# Designing a minibinder against a Deinococcus VapC family toxin

The target is a VapC family toxin from a Deinococcus type II toxin-antitoxin system.

Target sequence: MNVALDTNILIEIRGGQPRAAKCATLVAIHLASGNRVLISNVVYAELLAGAGTTPPALDALLAQYGIRRHRSVHSSEWERAGVAFQGYAARRRAGKAPPPRRILADFLIGAHAEAYADALMTLNPSDFSTDFPGLPLIVP

Starting binder sequence: DIKKLAKKLLKVTDTLDEDEVDELIEEVEEFEEEVKDDEKGMALIKIIFPILFMVMEQIKKKKQ

Co-folded model of the target and the binder:
Amino acid sequence: MNVALDTNILIEIRGGQPRAAKCATLVAIHLASGNRVLISNVVYAELLAGAGTTPPALDALLAQYGIRRHRSVHSSEWERAGVAFQGYAARRRAGKAPPPRRILADFLIGAHAEAYADALMTLNPSDFSTDFPGLPLIVP
Amino acid sequence: DIKKLAKKLLKVTDTLDEDEVDELIEEVEEFEEEVKDDEKGMALIKIIFPILFMVMEQIKKKKQ
């Protein structure tokens, strides 16, 4: 079984936030069960962009927690992300909200998890439940 | 059993009970000795100890 992580899981762990120990423990439970825990390229990029860290420091944190970096090369996840965003933007317009001008990272994260994982671990399940209804979510 | 230890750790992340954490530290140290020649077992132990420190820090913060 593969478990993908949303960016906010690692931000929580790294920042010592109130749920950090629970997030890290759920990662350990999946590893102890023989499952793989992984992040997408999008999550890796977000962690570098939003934190005062370096690639070697981030790689060391991932290694510390047994988290694998998954470098996908297949195009189908990108198509799925774009299509999911189309649905989200249409719902925004129907609700008379301004549509986002650019695709949100969550659609890339959800599409990656749907293609390569059996579940996505996230602190914000509402970001994924509507547009990826078949994707099991783990909420710490 | 390392999976059992991780489940106990999950409980203490919610209860933040110092006595439960102290007992769990002893159990983890005993398990570490049992698996010191097992690469997978040692990798999981190295993940569990930092989590125990996180829980101990949360307990310390609550006492302040």
């Amino acid at each position: 079984m593969n478990v993908a992580l949303d960016t906010n899981i690692l931000i929580e762990i790294r920042g010592g936030q109130p749920r950090a120990a629970k997030c890290a423990t759920l990662v350990a439970i999946h590893l102890a069960s023989g499952n793989r825990v992984l992040i997408s390229n999008v999550v890796y990029a977000e962690l570098l962009a939003g934190a005062g860290t370096t690639p070697p420091a981030l790689d060391a944190l991932l290694a510390q927690y047994g988290i694998r970096r998954h470098r996908s090369v297949h195009s189908s996840e990108w198509e799925r992300a774009g299509v999911a965003f189309q649905g989200y933007a249409a719902r925004r317009r129907a609700g008379k909200a301004p549509p986002p001008r650019r695709i949100l990272a969550d659609f890339l994260i959800g599409a990656h998890a749907e293609a390569y994982a059996d579940a996505l671990m996230t602190l914000n399940p509402s970001d994924f439940s509507t547009d990826f209804p078949g994707l099991p979510l783990i909420v710490p | 059993d390392i999976k059992k230890l991780a489940k106990k750790l999950l409980k203490v992340t919610d209860t933040l009970d110092e006595d439960e954490v102290d007992e769990l530290i002893e159990e983890v140290e005993e398990f570490e000795e049992e698996v010191k020649d097992d690469e997978k077992g040692m990798a999981l132990i190295k993940i569990i100890f930092p989590i125990l420190f996180m829980v101990m820090e949360q307990i310390k913060k609550k006492k302040q």

All structures and binding effects described here are computed predictions, not measurements.

## Variant 1

What happens with D19K in the binder's second helix and L44I and I51V in its third?

Result: The variant ranks lower than the parent sequence. Binder I44 keeps target A32 but loses L31, while V51 still rests against target A21 and A24. Position 19 has no lasting contact either way. The lost hydrophobic packing may contribute.

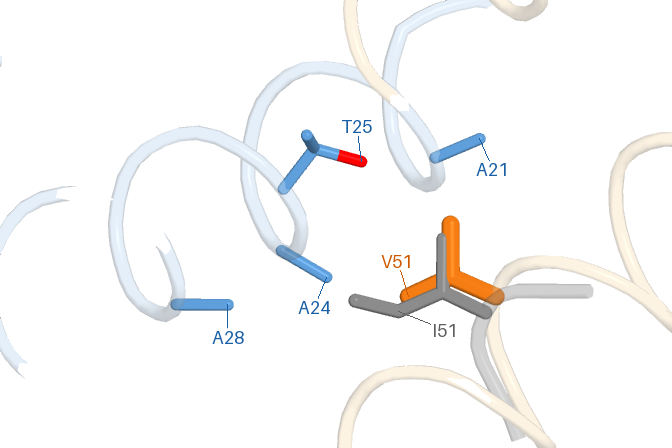
I51V near target A21, A24, T25 and A28, with the old side chain gray, the new one orange and target residues blue. These views use one predicted model apiece and draw its polar contacts as dashes; some don't hold up in repeat predictions, and the text doesn't count them.

## Variant 2

How do L10V and T13F in the first helix fare together with Q58W in the third?

Result: The variant ranks far lower, and no reliable bound arrangement emerges. In the parent sequence, L10 lies against target K22, T25, L26 and I29, T13 meets target A21 and K22, and Q58 hydrogen-bonds to the target's P18 backbone. Shortening the leucine while adding bulky rings may spoil that fit.

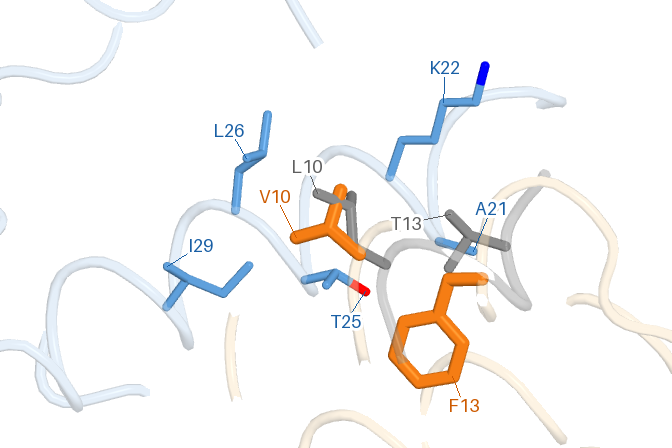
L10V and T13F beside target A21, K22, T25, L26 and I29.

## Variant 3

What follows from K3D, K7A and L10F, all in the first helix?

Result: The edits are predicted to destabilize the complex greatly. Binder position 3 lets go of target A32, and F10 retains target T25, L26 and I29 but loses K22. Position 7 has no steady partner before or after. A rigid ring may follow this surface less well than leucine.

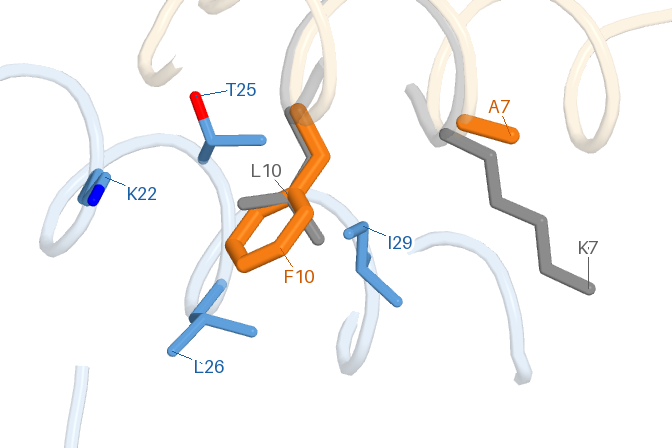
L10F and K7A with target K22, T25, L26 and I29.

## Variant 4

What do I47V and V55F do in the third helix?

Result: This variant falls far lower in the ranking. Binder V47 keeps target Y65 and adds A28, and F55 presses on target A21, which valine only grazed. Meanwhile, binder I51 loses target A21 and binder L9 loses target T25, suggesting that the new packing displaces existing packing.

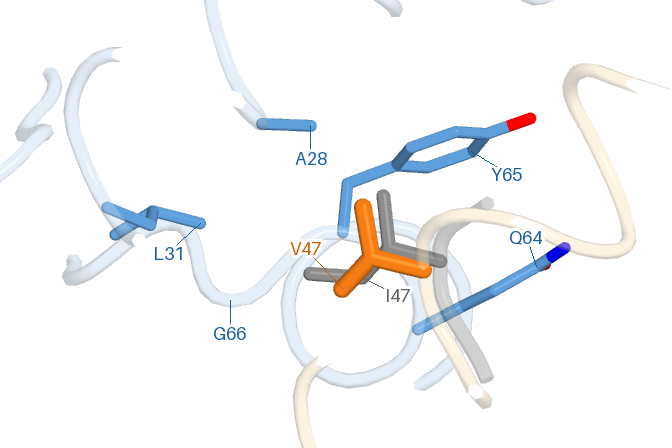
I47V among target A28, L31, Q64, Y65 and G66.

## Variant 5

How does L10V fare alongside P50A in the third helix?

Result: The pair is predicted to destabilize the complex. Binder V10 merely brushes target T25 and I29, so valine seems too short to replace leucine. Position 50 stays in faint contact with target Q64 and Y65.

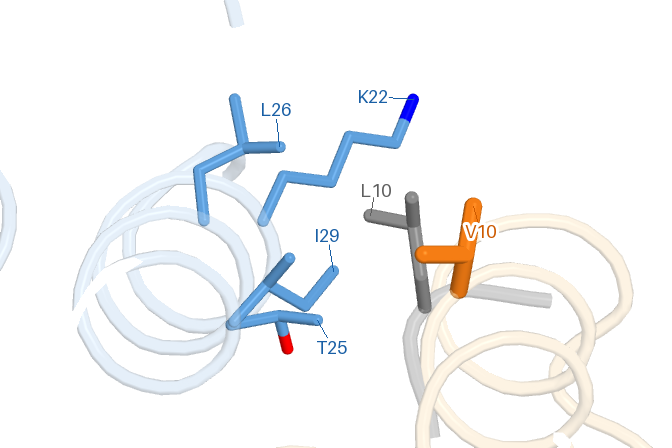
L10V facing target K22, T25, L26 and I29.

## Variant 6

What if I47V is paired with Q58S?

Result: The variant ranks far lower. Binder V47 again adds target A28 while binder I51 loses target A21. Serine at 58, probably too short to reach, gives up the hydrogen bond to the target's P18 backbone.

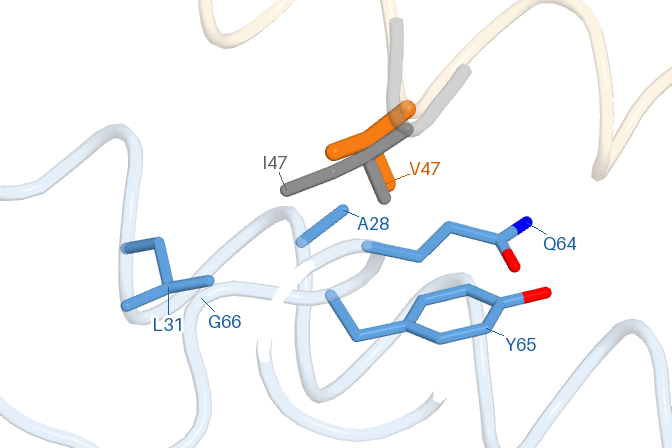
I47V with target A28, L31, Q64, Y65 and G66.

## Variant 7

How does the third helix respond to L44E and I47F?

Result: The ranking is far lower, with no dependable model of the complex. Binder L44 previously covered target L31 and A32, and I47 met target Y65. Burying a charge against nonpolar residues is generally costly, and the phenylalanine may add crowding.

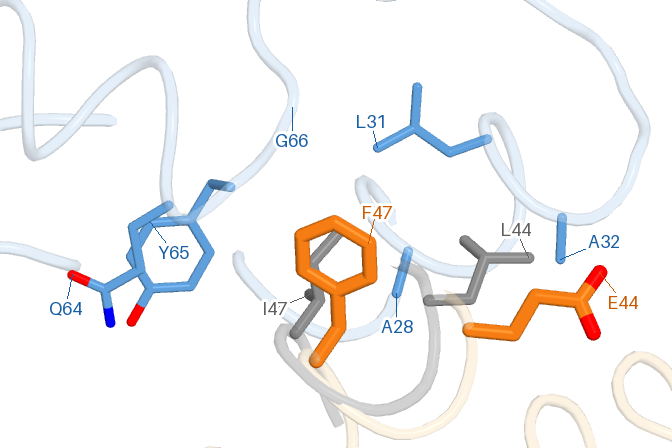
I47F and L44E near target A28, L31, A32, Q64, Y65 and G66.

## Variant 8

What comes of A43L and Q58K in the same helix?

Result: The variant ranks lower. Binder K58 preserves the hydrogen bond to the target's P18 backbone, and L43, like the alanine, finds no steady partner. The contacts do not explain the drop.

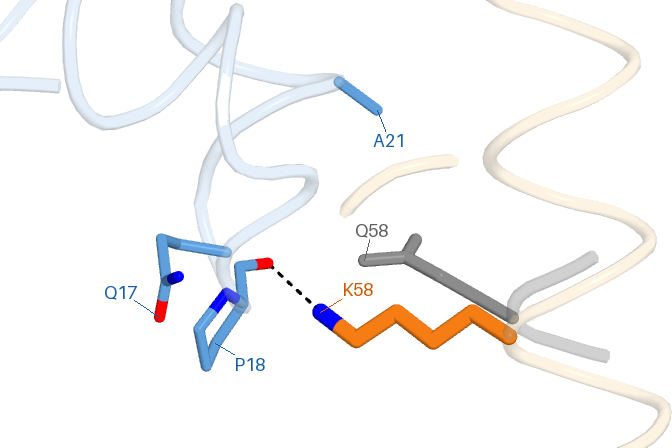
Q58K beside target Q17, P18 and A21.

## Variant 9

What about D1G at the binder's tip, with P50T and I51A in the third helix?

Result: The edits are predicted to stabilize the complex greatly, and this variant becomes the parent sequence. Binder A51 only skims target A21, A24 and T25, where isoleucine packed against the two alanines. Elsewhere, binder K7 gains target I29 and binder I47 gains target A28. T50 still grazes target Q64 and Y65, and position 1 stays uninvolved.

A small residue at 51 may let the helices settle closer, although the milder I51V brought no gain in variant 1's combination. Removing proline may also steady the helix.

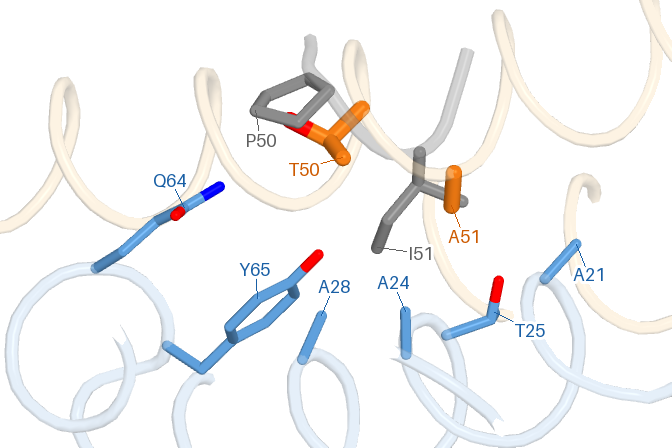
I51A and P50T opposite target A21, A24, T25, A28, Q64 and Y65.

## Variant 10

How do A6V and L10R in the first helix combine with Q58N?

Result: The variant ranks far lower than the new parent sequence. Binder V6 adds target A32 to I29, but R10 retains only target I29, and N58 loses the hydrogen bond to target P18. Arginine's charge probably suits the leucine's largely nonpolar site poorly.

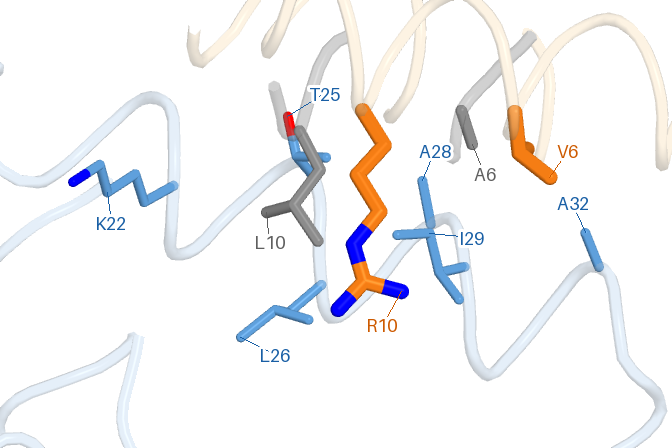
L10R and A6V with target K22, T25, L26, A28, I29 and A32.

## Variant 11

What happens when A43L and L44I are made together?

Result: The variant ranks higher and becomes the parent sequence. Binder L43 now meets target Q64, and I44 keeps target L31 and A32. Binder K40 gains a hydrogen bond to the target's L31 backbone, and binder I47 reaches target A24. Both edits appeared earlier in lower-ranking variants, so their value probably depends on the surrounding sequence.

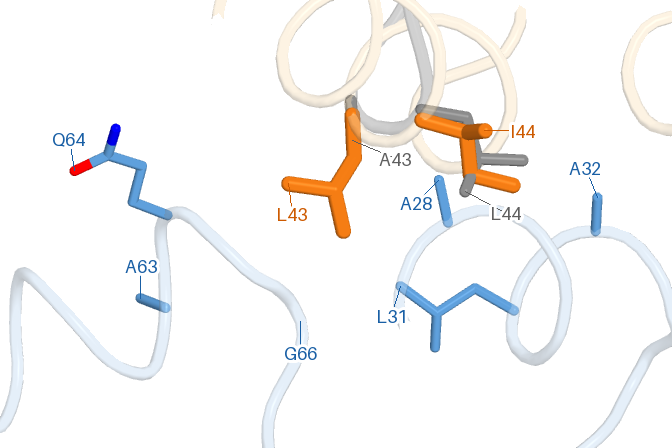
L44I and A43L near target A28, L31, A32, A63, Q64 and G66.

## Variant 12

Where do L43F and I47N take the design?

Result: They are predicted to destabilize the complex substantially. Binder F43 extends from target Q64 to Y65 and G66, but N47 makes only glancing contacts where isoleucine packed against target A24, A28 and Y65. Binder K40 also loses its hydrogen bond. A small polar amide seems a poor filling for this hydrophobic patch.

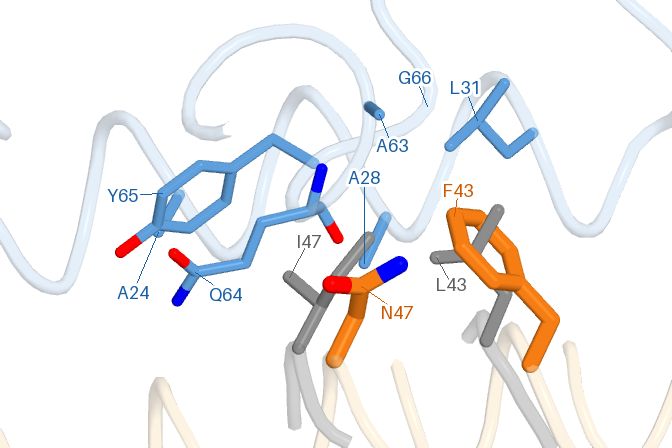
I47N and L43F among target A24, A28, L31, A63, Q64, Y65 and G66.

## Variant 13

What is the effect of K3P in the first helix with I47W and Q58R in the third?

Result: The variant ranks far lower. Binder W47 additionally reaches target I13, V27 and I67 and hydrogen-bonds to the target's Y65 backbone, while R58 keeps the bond to target P18. However, P3 abandons target A32 and S33, and binder L10 loses target L26. The large ring may push the first helix out of place, or the proline may disturb it.

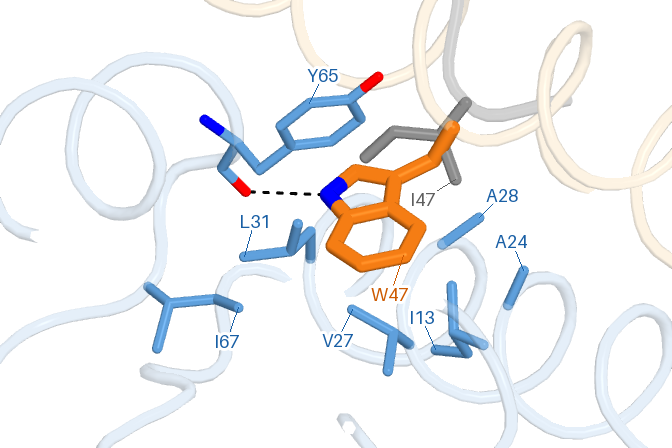
I47W surrounded by target I13, A24, V27, A28, L31, Y65 and I67.

## Variant 14

How do K7E, I25T and I48L, one in each helix, compare?

Result: The variant ranks about level, and the parent sequence is retained. Binder E7 leans on target I29 as lysine did, suggesting that the side chain's carbon stem matters more than its charge. Binder position 25 stays off the interface, and 48 still just brushes target A28.

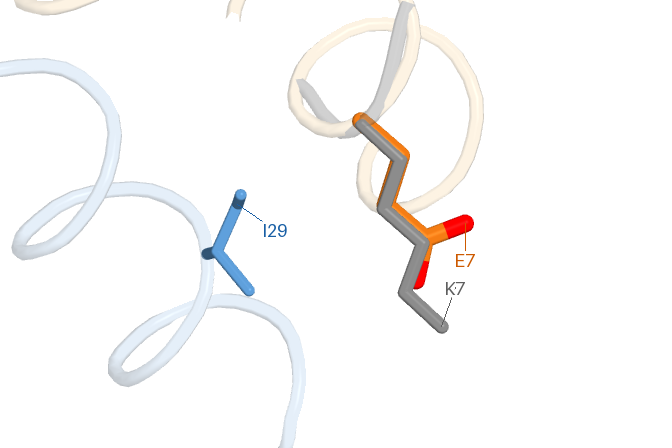
K7E next to target I29.

## Variant 15

What do I48V and V55F bring to the third helix?

Result: A large destabilization of the complex is predicted. Before and after, binder position 48 grazes target A28 and position 55 grazes target A21, so the contacts offer no explanation. V55F was also part of variant 4, which makes it a suspect.

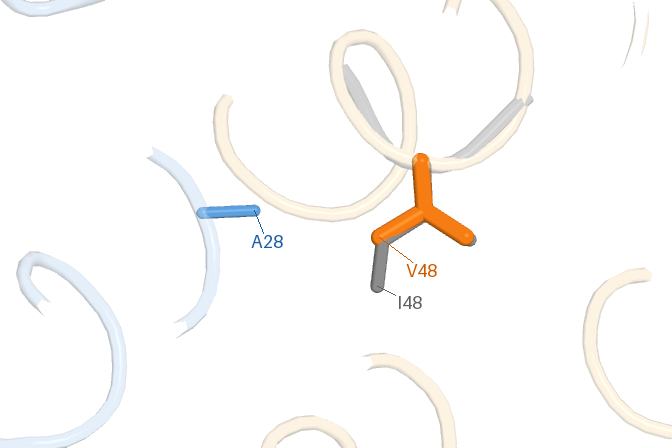
I48V next to target A28.

## Variant 16

How does the complex respond to L10E and I47Q?

Result: The variant ranks far lower. Binder E10 holds only target I29. Q47 keeps target A28 and Y65, trades A24 for L31, and hydrogen-bonds to the target's Q64 backbone. That bond probably cannot repay the loss of hydrophobic side chains on both helices.

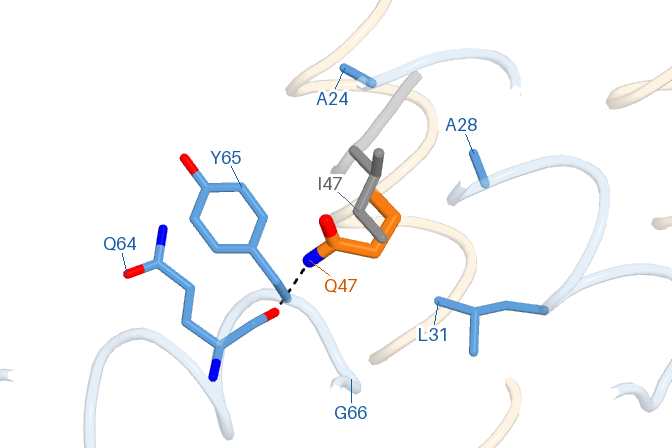
I47Q with target A24, A28, L31, Q64, Y65 and G66.

## Variant 17

What if I44L restores the starting leucine, together with V55N?

Result: The pair is predicted to destabilize the complex markedly. Binder L44 keeps target L31 but loses A32, while N55 only skims target A21 and T25. Binder K7 and L10 lose target I29 and L26 respectively, hinting at a shifted fit. Leucine served in earlier parent sequences, so the polar residue at 55 may be the larger problem.

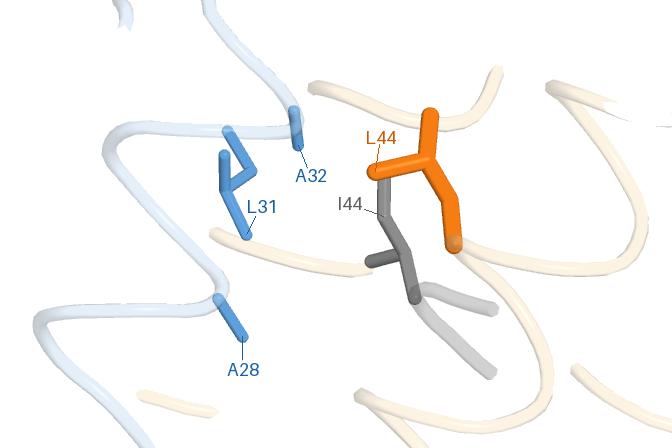
I44L facing target A28, L31 and A32.

## Variant 18

What results from D14M in the first helix with I44V and A51M in the third?

Result: The variant ranks far lower and yields no trustworthy binding geometry. The edits remove binder D14's salt bridge with target K22, shorten the side chain covering target L31 and A32, and put bulk back opposite target A21, A24 and T25. Any of these could contribute.

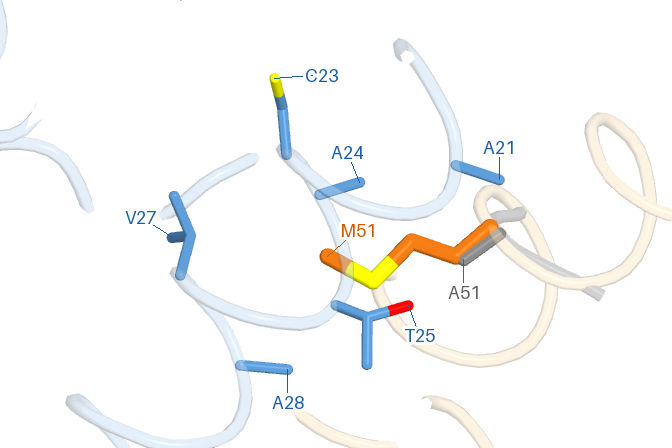
A51M, laid onto the earlier design's pose, near target A21, C23, A24, T25, V27 and A28.

## What this target wants from a binder

The best design is variant 11, which carries D1G, A43L, L44I, P50T and I51A. It ranks far higher than the start, and its interface is modelled with confidence.

Final binder sequence: GIKKLAKKLLKVTDTLDEDEVDELIEEVEEFEEEVKDDEKGMLIIKIIFTALFMVMEQIKKKKQ

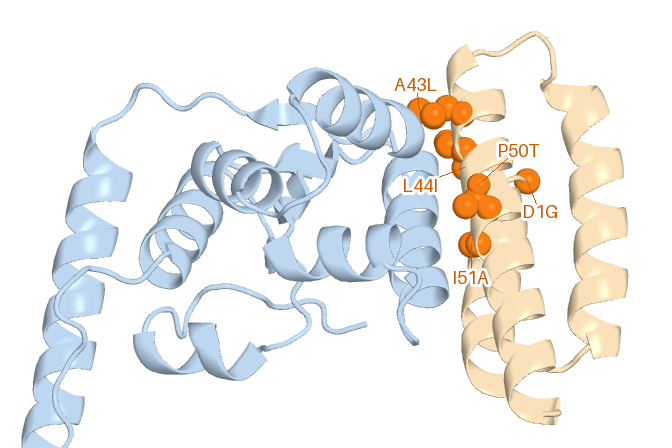
The final complex, with the target pale blue, the binder pale orange and side chains that differ from the start as orange spheres.

Every variant combines edits, so preferences at individual positions are inferences. The predictions favor two binder helices laid against the target's A20 to S33 helix, anchored by medium-sized aliphatic side chains. Binder L10 covers target K22, T25, L26 and I29, I47 covers target A24, A28 and Y65, and I44 covers target L31 and A32. Binder A6, L9, T13, L43 and M54 extend the packing, and alanine at 51 with threonine at 50 accompanies the largest gain.

Around this core, the predictions favor keeping polar links: binder D14 to target K22, K3 to target S33, K40 to the target's L31 backbone, and Q58 to the target's P18 backbone. Binder position 7 appears to accept either charge.

They disfavor charged, polar, aromatic or shortened replacements at binder positions 10 and 47, glutamate at 44, added bulk at 51, and phenylalanine or asparagine at 55. Extra contacts at one position appear to be worth little when they cost the fit elsewhere.